Interviewer: A phenylalanine sits near the start of a helix in this target, just past a proline and a glycine. What could it offer a binder?

Designer: A flat, nonpolar surface, if it can be reached. The protein is an XRE family transcriptional regulator from Pantoea, possibly just one domain of it. Nobody has measured binding here, and every structure and outcome comes from a computer prediction.

Interviewer: Here is the target sequence: MDEHESVGRFLASLLAEYDMSVDKFCRRSGLREHEVRLILRDVMTVTPALAEKLGRVLYSPGFWLVRQAMSELRKLSHDS

And here is the starting binder, a nanobody: EVQLVESGGGLVQAGGSLRLSCVASGISVETSPLAWYRQPPGNERDWVATILLDLIFYADSVKGRFTVSRDNAKNTLYLQMNSLEPEDTATYYCWDDIDQIWGQGTLVTVSS

Predicted structure:
Amino acid sequence: MDEHESVGRFLASLLAEYDMSVDKFCRRSGLREHEVRLILRDVMTVTPALAEKLGRVLYSPGFWLVRQAMSELRKLSHDS
Amino acid sequence: EVQLVESGGGLVQAGGSLRLSCVASGISVETSPLAWYRQPPGNERDWVATILLDLIFYADSVKGRFTVSRDNAKNTLYLQMNSLEPEDTATYYCWDDIDQIWGQGTLVTVSS
Repeated sequence: MDEHESVGRFLASLLAEYDMSVDKFCRRSGLREHEVRLILRDVMTVTPALAEKLGRVLYSPGFWLVRQAMSELRKLSHDS
Repeated sequence: EVQLVESGGGLVQAGGSLRLSCVASGISVETSPLAWYRQPPGNERDWVATILLDLIFYADSVKGRFTVSRDNAKNTLYLQMNSLEPEDTATYYCWDDIDQIWGQGTLVTVSS
């Protein structure tokens, strides 16, 4: 996966790779469908609480926190 | 082949300290997203910490007491555990996020 992808695009690619619907992902993770849609659109920042739920199904909670941090650092590098 | 081998577990008194090691092969601890998990007796595995490059994140329950570090030359990940409590009793596992590989675990028992 491209390290430079946004968190939302990365999540979308994983769901597609595993052939997992948003509905199934919500049931497995405990996330609400609204939350998943906001993450997919890069509108919602992945907080520790969201990372815990994402990490139940995909990778780990820390992985999502790292990916969010890298995405923010990339935005700063691009702006400067 | 990716392999992770944990060591350093044992019996320690509450308030004590212990350092766990995870020796990796087939991957680099410097560039791979690695995590520590723990599994208390009769419970599910709980996330403890994750490291990737210079970024480290901890579960709230261990912040300030546990520290992750690595030795790139030895390709080894460490978990320094301080101020141990009986609730920290668990089998501790090293986890490779990308390859989804577990180590075999090392048991930590914290006595009151």

Residues are numbered consecutively along each chain, without an antibody scheme. The first variant is P33Y, in the binder's CDR1 loop. What does Pro33 touch?

Designer: Nothing I can name, because the starting design has no reliable placement on the target. With tyrosine, computed binding goes down. The larger ring brings no dependable contacts, so the starting design stays.

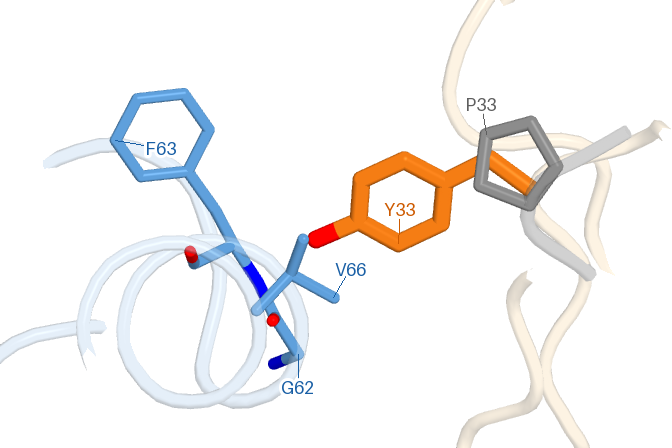
P33Y overlaid near target Gly62, Phe63 and Val66, with the old side chain gray, the new one orange and target residues blue. Only one of the repeated predictions is pictured each time, with dashes for its possible hydrogen bonds; a bond that most other predictions lack is treated as absent in the text.

Interviewer: What about T50Q, in CDR2?

Designer: Thr50 has no established partner either, and computed binding goes down. Glutamine reaches farther and can form hydrogen bonds, but the binder's position remains uncertain.

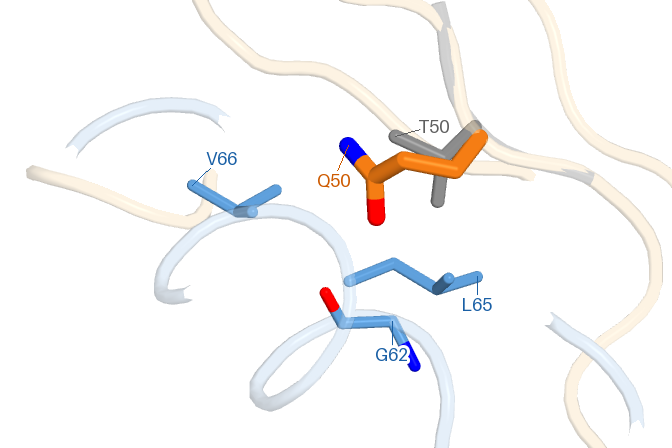
T50Q overlaid near target Gly62, Leu65 and Val66.

Interviewer: And D97Y with I98V, both in CDR3?

Designer: Neither original residue has a known contact. The pair sends computed binding down. Trading a charge for a ring and shortening its neighbor yields no settled interface, and I can't separate their effects.

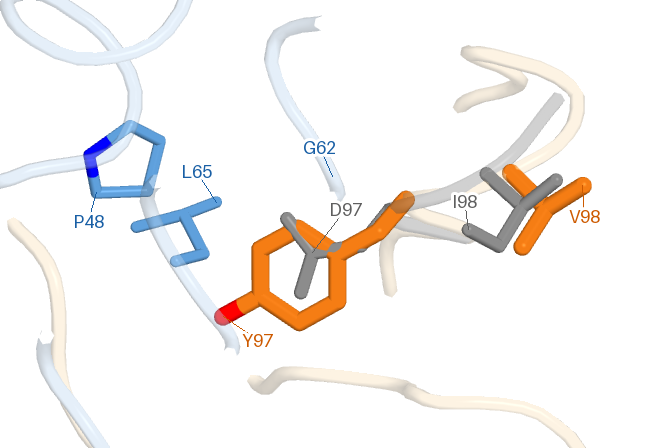
D97Y and I98V overlaid near target Pro48, Gly62 and Leu65.

Interviewer: How do L52I and L55V fare together?

Designer: These CDR2 leucines also lack defined partners. Computed binding goes down when both become residues that branch close to the backbone. The complex is still too uncertain to show why.

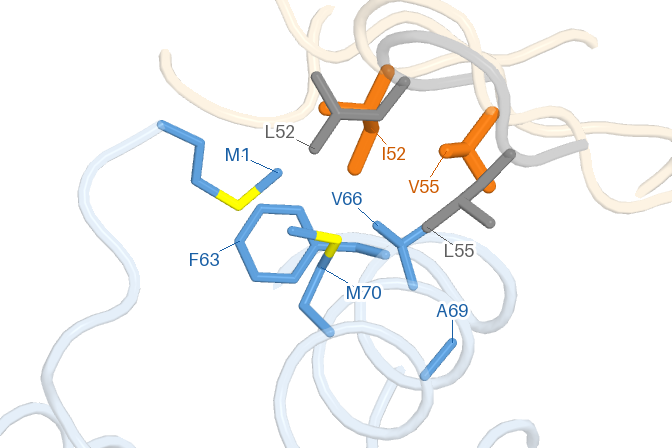
L52I and L55V near target Phe63, Val66, Ala69 and Met70.

Interviewer: What does I98D do?

Designer: It puts a negative charge in place of a nonpolar side chain with no assigned contacts. Down goes computed binding, again without a trustworthy arrangement to interpret. We keep the starting design.

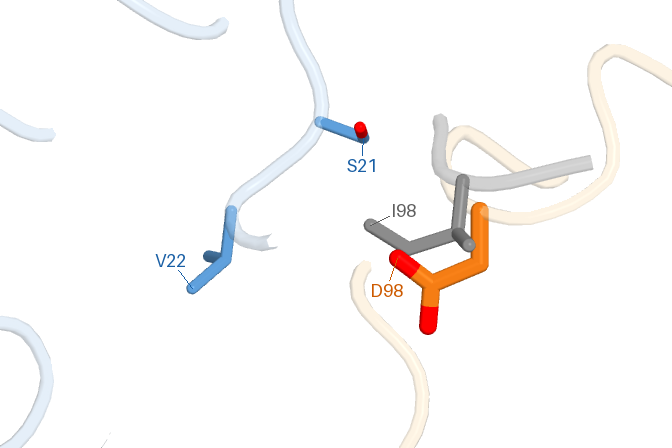
I98D overlaid near target Ser21 and Val22.

Interviewer: What about L52Y?

Designer: Leu52 has no identifiable partner beforehand. Computed binding goes up sharply, and the nanobody takes a definite position. Its Tyr52 lies against the target's Val66 and Met70 and hydrogen bonds to the target's Glu3. Tyrosine probably suits this spot because its ring covers nonpolar helix surface while its hydroxyl reaches a polar neighbor. This becomes the best design so far.

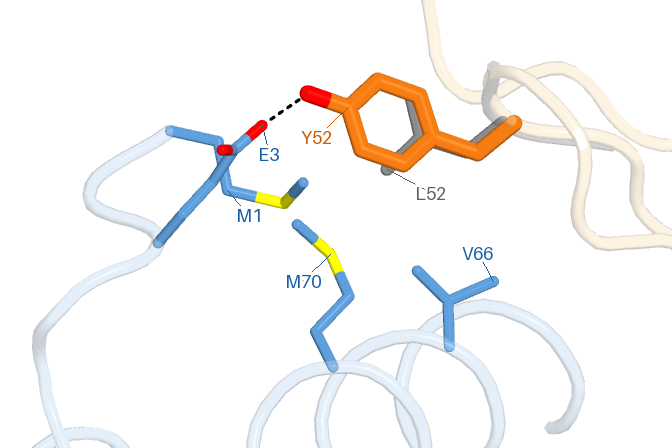
L52Y beside target Met1, Glu3, Val66 and Met70.

Interviewer: Then Y52F, on that design?

Designer: That removes only the hydroxyl from the residue touching Glu3, Val66 and Met70. Computed binding goes down a long way, and the placement becomes unreliable. A ring alone seems insufficient, perhaps because the polar tip helps orient the loop. Tyr52 stays.

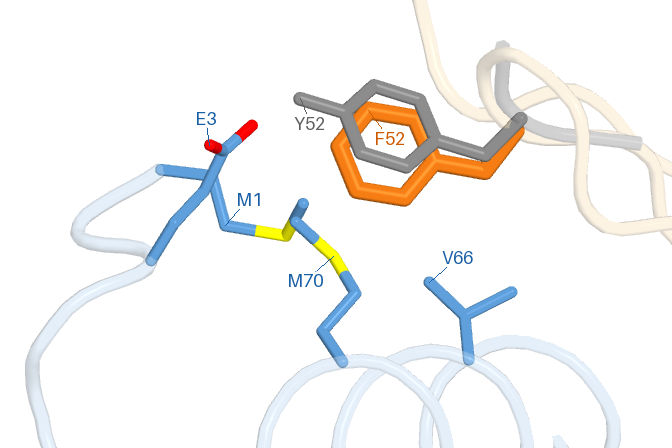
Y52F overlaid near target Glu3, Val66 and Met70.

Interviewer: What happens with D97E?

Designer: The binder's Asp97 rests against the target's Tyr59 and Phe63, and hydrogen bonds to Ser60 through both its side chain and its backbone. With glutamate, computed binding goes up. Glu97 keeps the Ser60 bonds and the Phe63 contact but leaves Tyr59. Elsewhere in the binder, Trp47 now meets Ser60 and Thr50 hydrogen bonds to it, while Ile98 loses Phe63. The extra carbon may let the binder sit more comfortably around that serine. Glu97 joins Tyr52 in the best design so far.

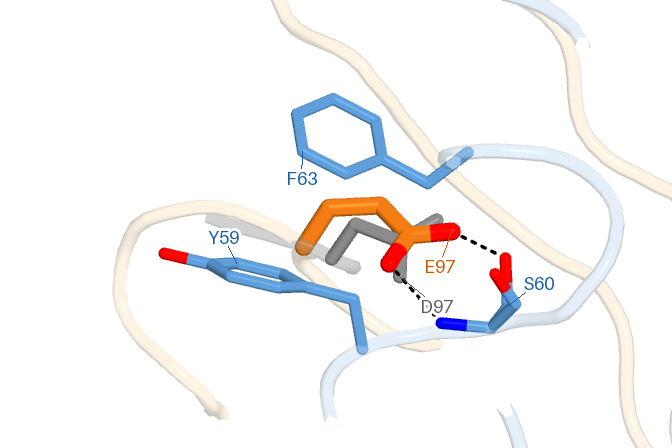
D97E beside target Tyr59, Ser60 and Phe63.

Interviewer: And A35K, in CDR1?

Designer: Ala35 only grazes the target's Ser60. Lysine makes computed binding go down steeply, leaving no dependable complex. A long, charged side chain probably crowds the space where the binder gathers around that serine, so alanine remains.

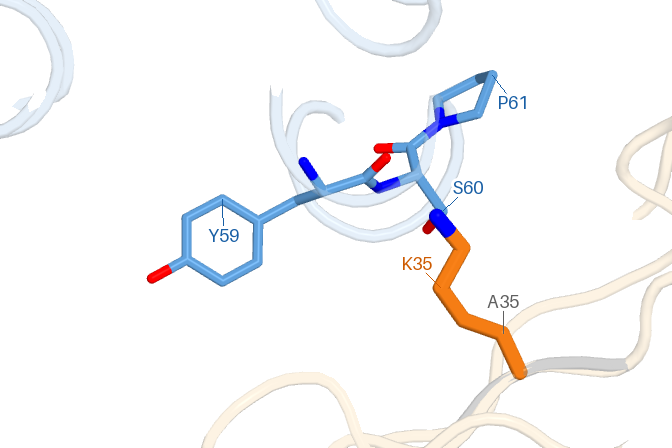
A35K overlaid near target Tyr59, Ser60 and Pro61.

Interviewer: What about Y52G?

Designer: At this stage Tyr52 touches the target's Val66 and Met70, without the Glu3 bond. Computed binding goes far down, and the binder no longer settles anywhere convincingly. Glycine presumably leaves that surface uncovered and loosens the loop. The tyrosine is kept.

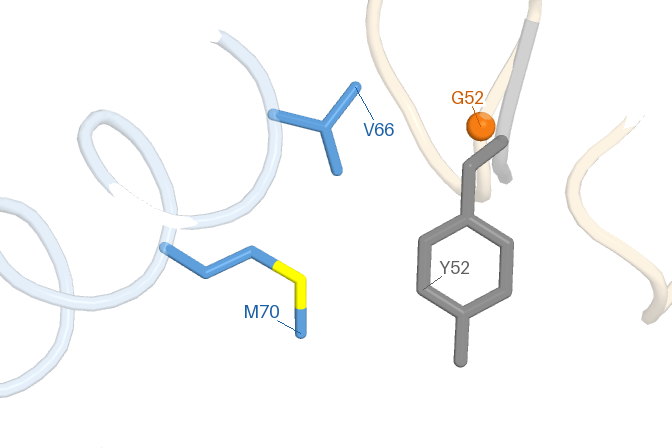
Y52G overlaid near target Val66 and Met70.

Interviewer: Take T50L together with E97I.

Designer: Both original residues hydrogen bond to the target's Ser60. Thr50 also lies against Gly62, and Glu97 against Phe63. The result is a large move down in computed binding, with no credible placement. Neither new side chain can form hydrogen bonds, which may leave the serine unsatisfied, though I can't say which change costs more. Both are dropped.

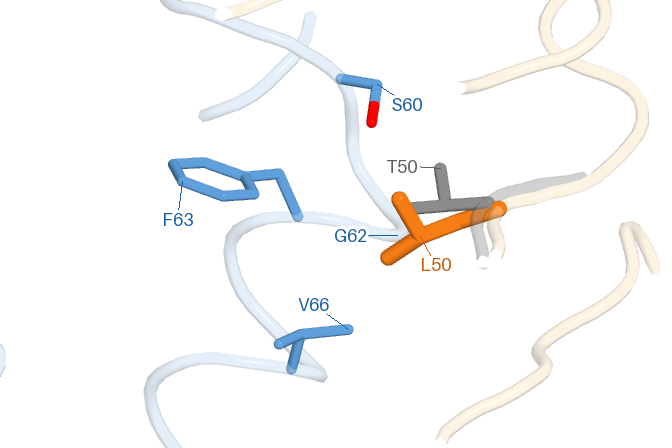
T50L overlaid near target Ser60, Gly62, Phe63 and Val66.

Interviewer: What about S28T with P33Y, both in CDR1?

Designer: Ser28 has no persistent contact, and Pro33 touches the target's Phe63. Together they make computed binding go up. Thr28 still has no regular partner, whereas Tyr33 touches Phe63, extends to Val66 and hydrogen bonds to Glu3. The binder's Ile98 also regains Phe63. Those contacts point toward the tyrosine, but the two changes aren't separated on this background. P33Y alone lowered computed binding in the starting design, so it may need an established interface to be useful. Both changes enter the best design so far.

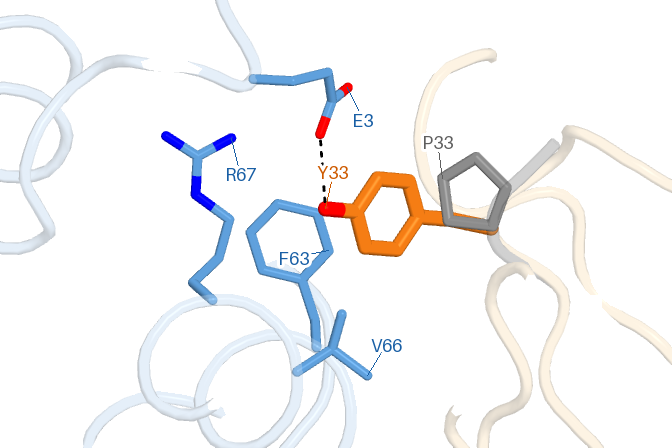
P33Y beside target Glu3, Phe63, Val66 and Arg67.

Interviewer: How does T50D compare with that?

Designer: Thr50 hydrogen bonds to the target's Ser60 and sits against Gly62. With aspartate, computed binding goes down. Asp50 retains those contacts and even adds a bond to the Phe63 backbone, but the binder's Trp47 loses Ser60 and its Ile98 loses Phe63. Burying a charge may cost more than the added bond repays, or it may shift the fit. Threonine stays.

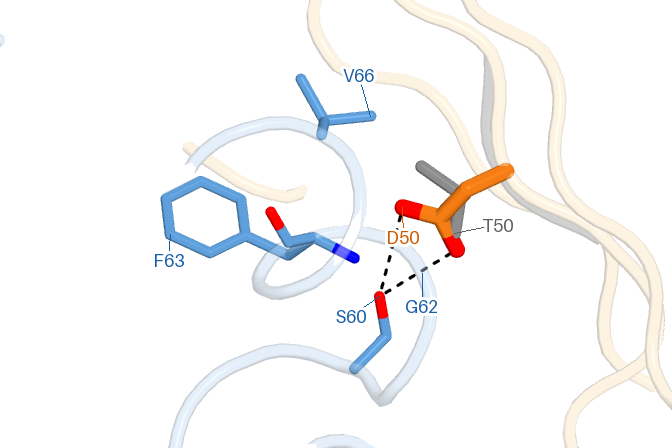
T50D beside target Ser60, Gly62, Phe63 and Val66.

Interviewer: And L55F with I98M?

Designer: Leu55 touches the target's Val66, Ala69 and Met70, while Ile98 touches Met1 and Phe63. Computed binding holds about level. Each replacement keeps those partners, with Phe55 also reaching Leu73 and Met98 reaching Tyr59. These positions seem to tolerate other nonpolar shapes, although opposing effects could cancel. The wider contact brings no clear gain, so neither is carried forward.

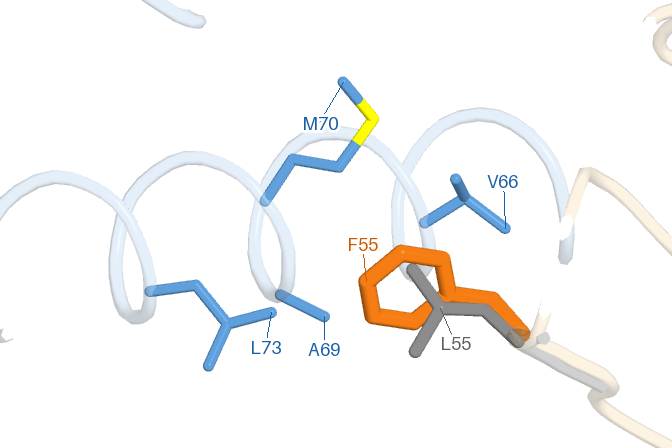
L55F beside target Val66, Ala69, Met70 and Leu73.

Interviewer: What does Y52R do?

Designer: It replaces the ring lying on the target's Val66 and Met70 with a flexible, positively charged chain. Computed binding goes down heavily, and the binder's position is in doubt. Arginine is large and can donate hydrogen bonds, but it probably makes a poor cover for that nonpolar patch. We keep tyrosine.

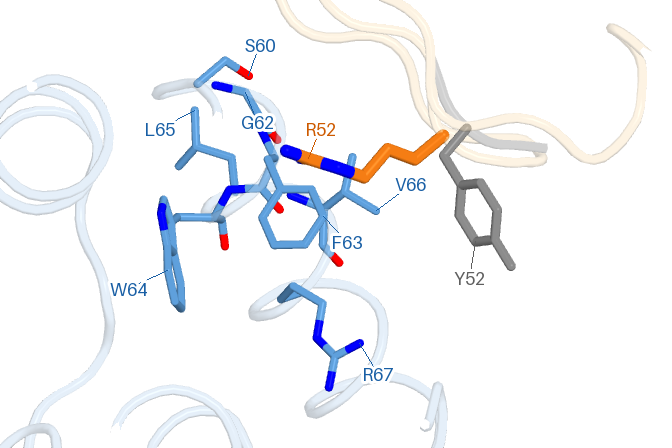
Y52R overlaid near target Phe63, Leu65, Val66 and Arg67.

Interviewer: And Y52G, now with Thr28 and Tyr33 present?

Designer: Tyr52 still covers the target's Val66 and Met70. Once more, computed binding goes down by a wide margin. Gly52 makes no lasting contact, the binder's Leu55 loses Ala69, and its Ile98 loses Phe63. Tyr33 apparently can't make up for the missing ring, which may also support neighboring contacts. The change is discarded.

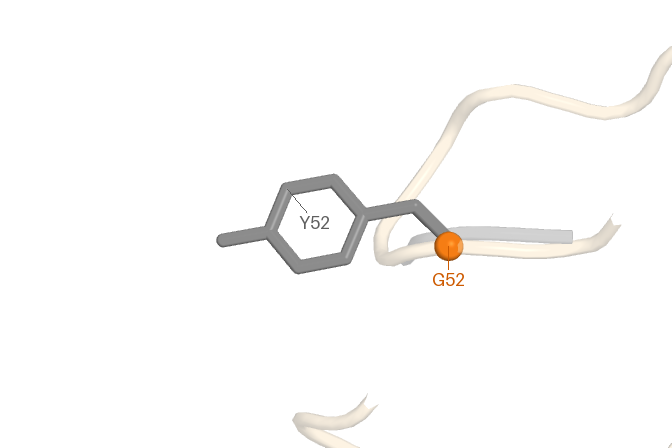
Y52G in overlay, with no target residue near enough to draw.

Interviewer: What about E97F?

Designer: Glu97 bonds to the side chain and backbone of the target's Ser60 and leans on Phe63. Phenylalanine takes computed binding far down, and no reliable arrangement survives. Even with aromatic target residues nearby, a ring probably can't stand in for the acidic group at the serine. Glu97 stays.

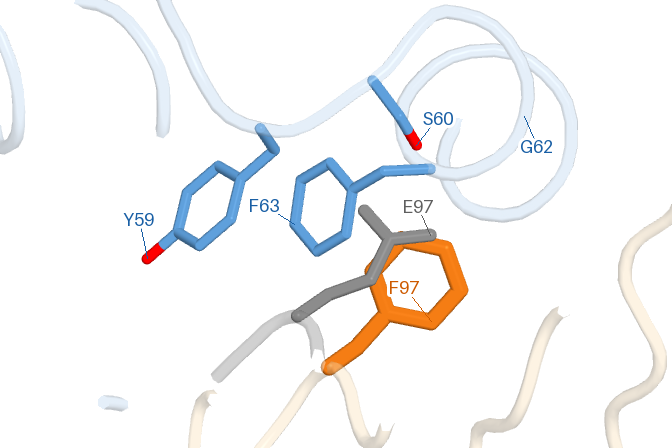
E97F overlaid near target Tyr59, Ser60, Gly62 and Phe63.

Interviewer: Which design comes out best overall?

Designer: The one carrying S28T, P33Y, L52Y and D97E. Its computed binding is far above that of the starting design, and its interface is confidently predicted.

Its sequence is: EVQLVESGGGLVQAGGSLRLSCVASGITVETSYLAWYRQPPGNERDWVATIYLDLIFYADSVKGRFTVSRDNAKNTLYLQMNSLEPEDTATYYCWDEIDQIWGQGTLVTVSS

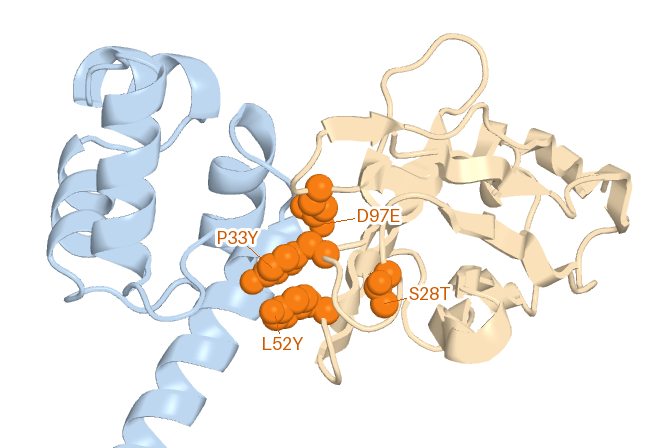
The whole final complex, with the target pale blue, the binder pale orange and side chains that differ from the start as orange spheres.

Interviewer: So what does this target want from a binder?

Designer: The predictions favor nonpolar cover along the helix carrying Phe63, Val66 and Met70, with polar partners for Ser60 and Glu3.

Binder position 52 has the clearest preference: tyrosine, lying on the target's Val66 and Met70. Phenylalanine, arginine and glycine all fare much worse. Its hydroxyl seems to matter, although the Glu3 bond doesn't persist and so can't be the whole explanation. In the final design, Tyr33 supplies that bond while covering Phe63 and Val66. Positions 55 and 98 suit nonpolar side chains, with no evident reward for changing both to reach farther, and the binder's Phe57 adds cover over Leu65 and Val66.

Around the target's Ser60, the predictions favor an acid at binder position 97, glutamate over aspartate, along with a small, neutral hydrogen bonder such as threonine at 50 and a small residue at 35. The binder's Tyr37, Trp47 and Trp95 surround the stretch from Tyr59 to Gly62, though no variant tests them. For predicted binding, avoid a long charged chain at 35, a negative charge at 50, and nonpolar replacements that strip Ser60 of its hydrogen bond partners.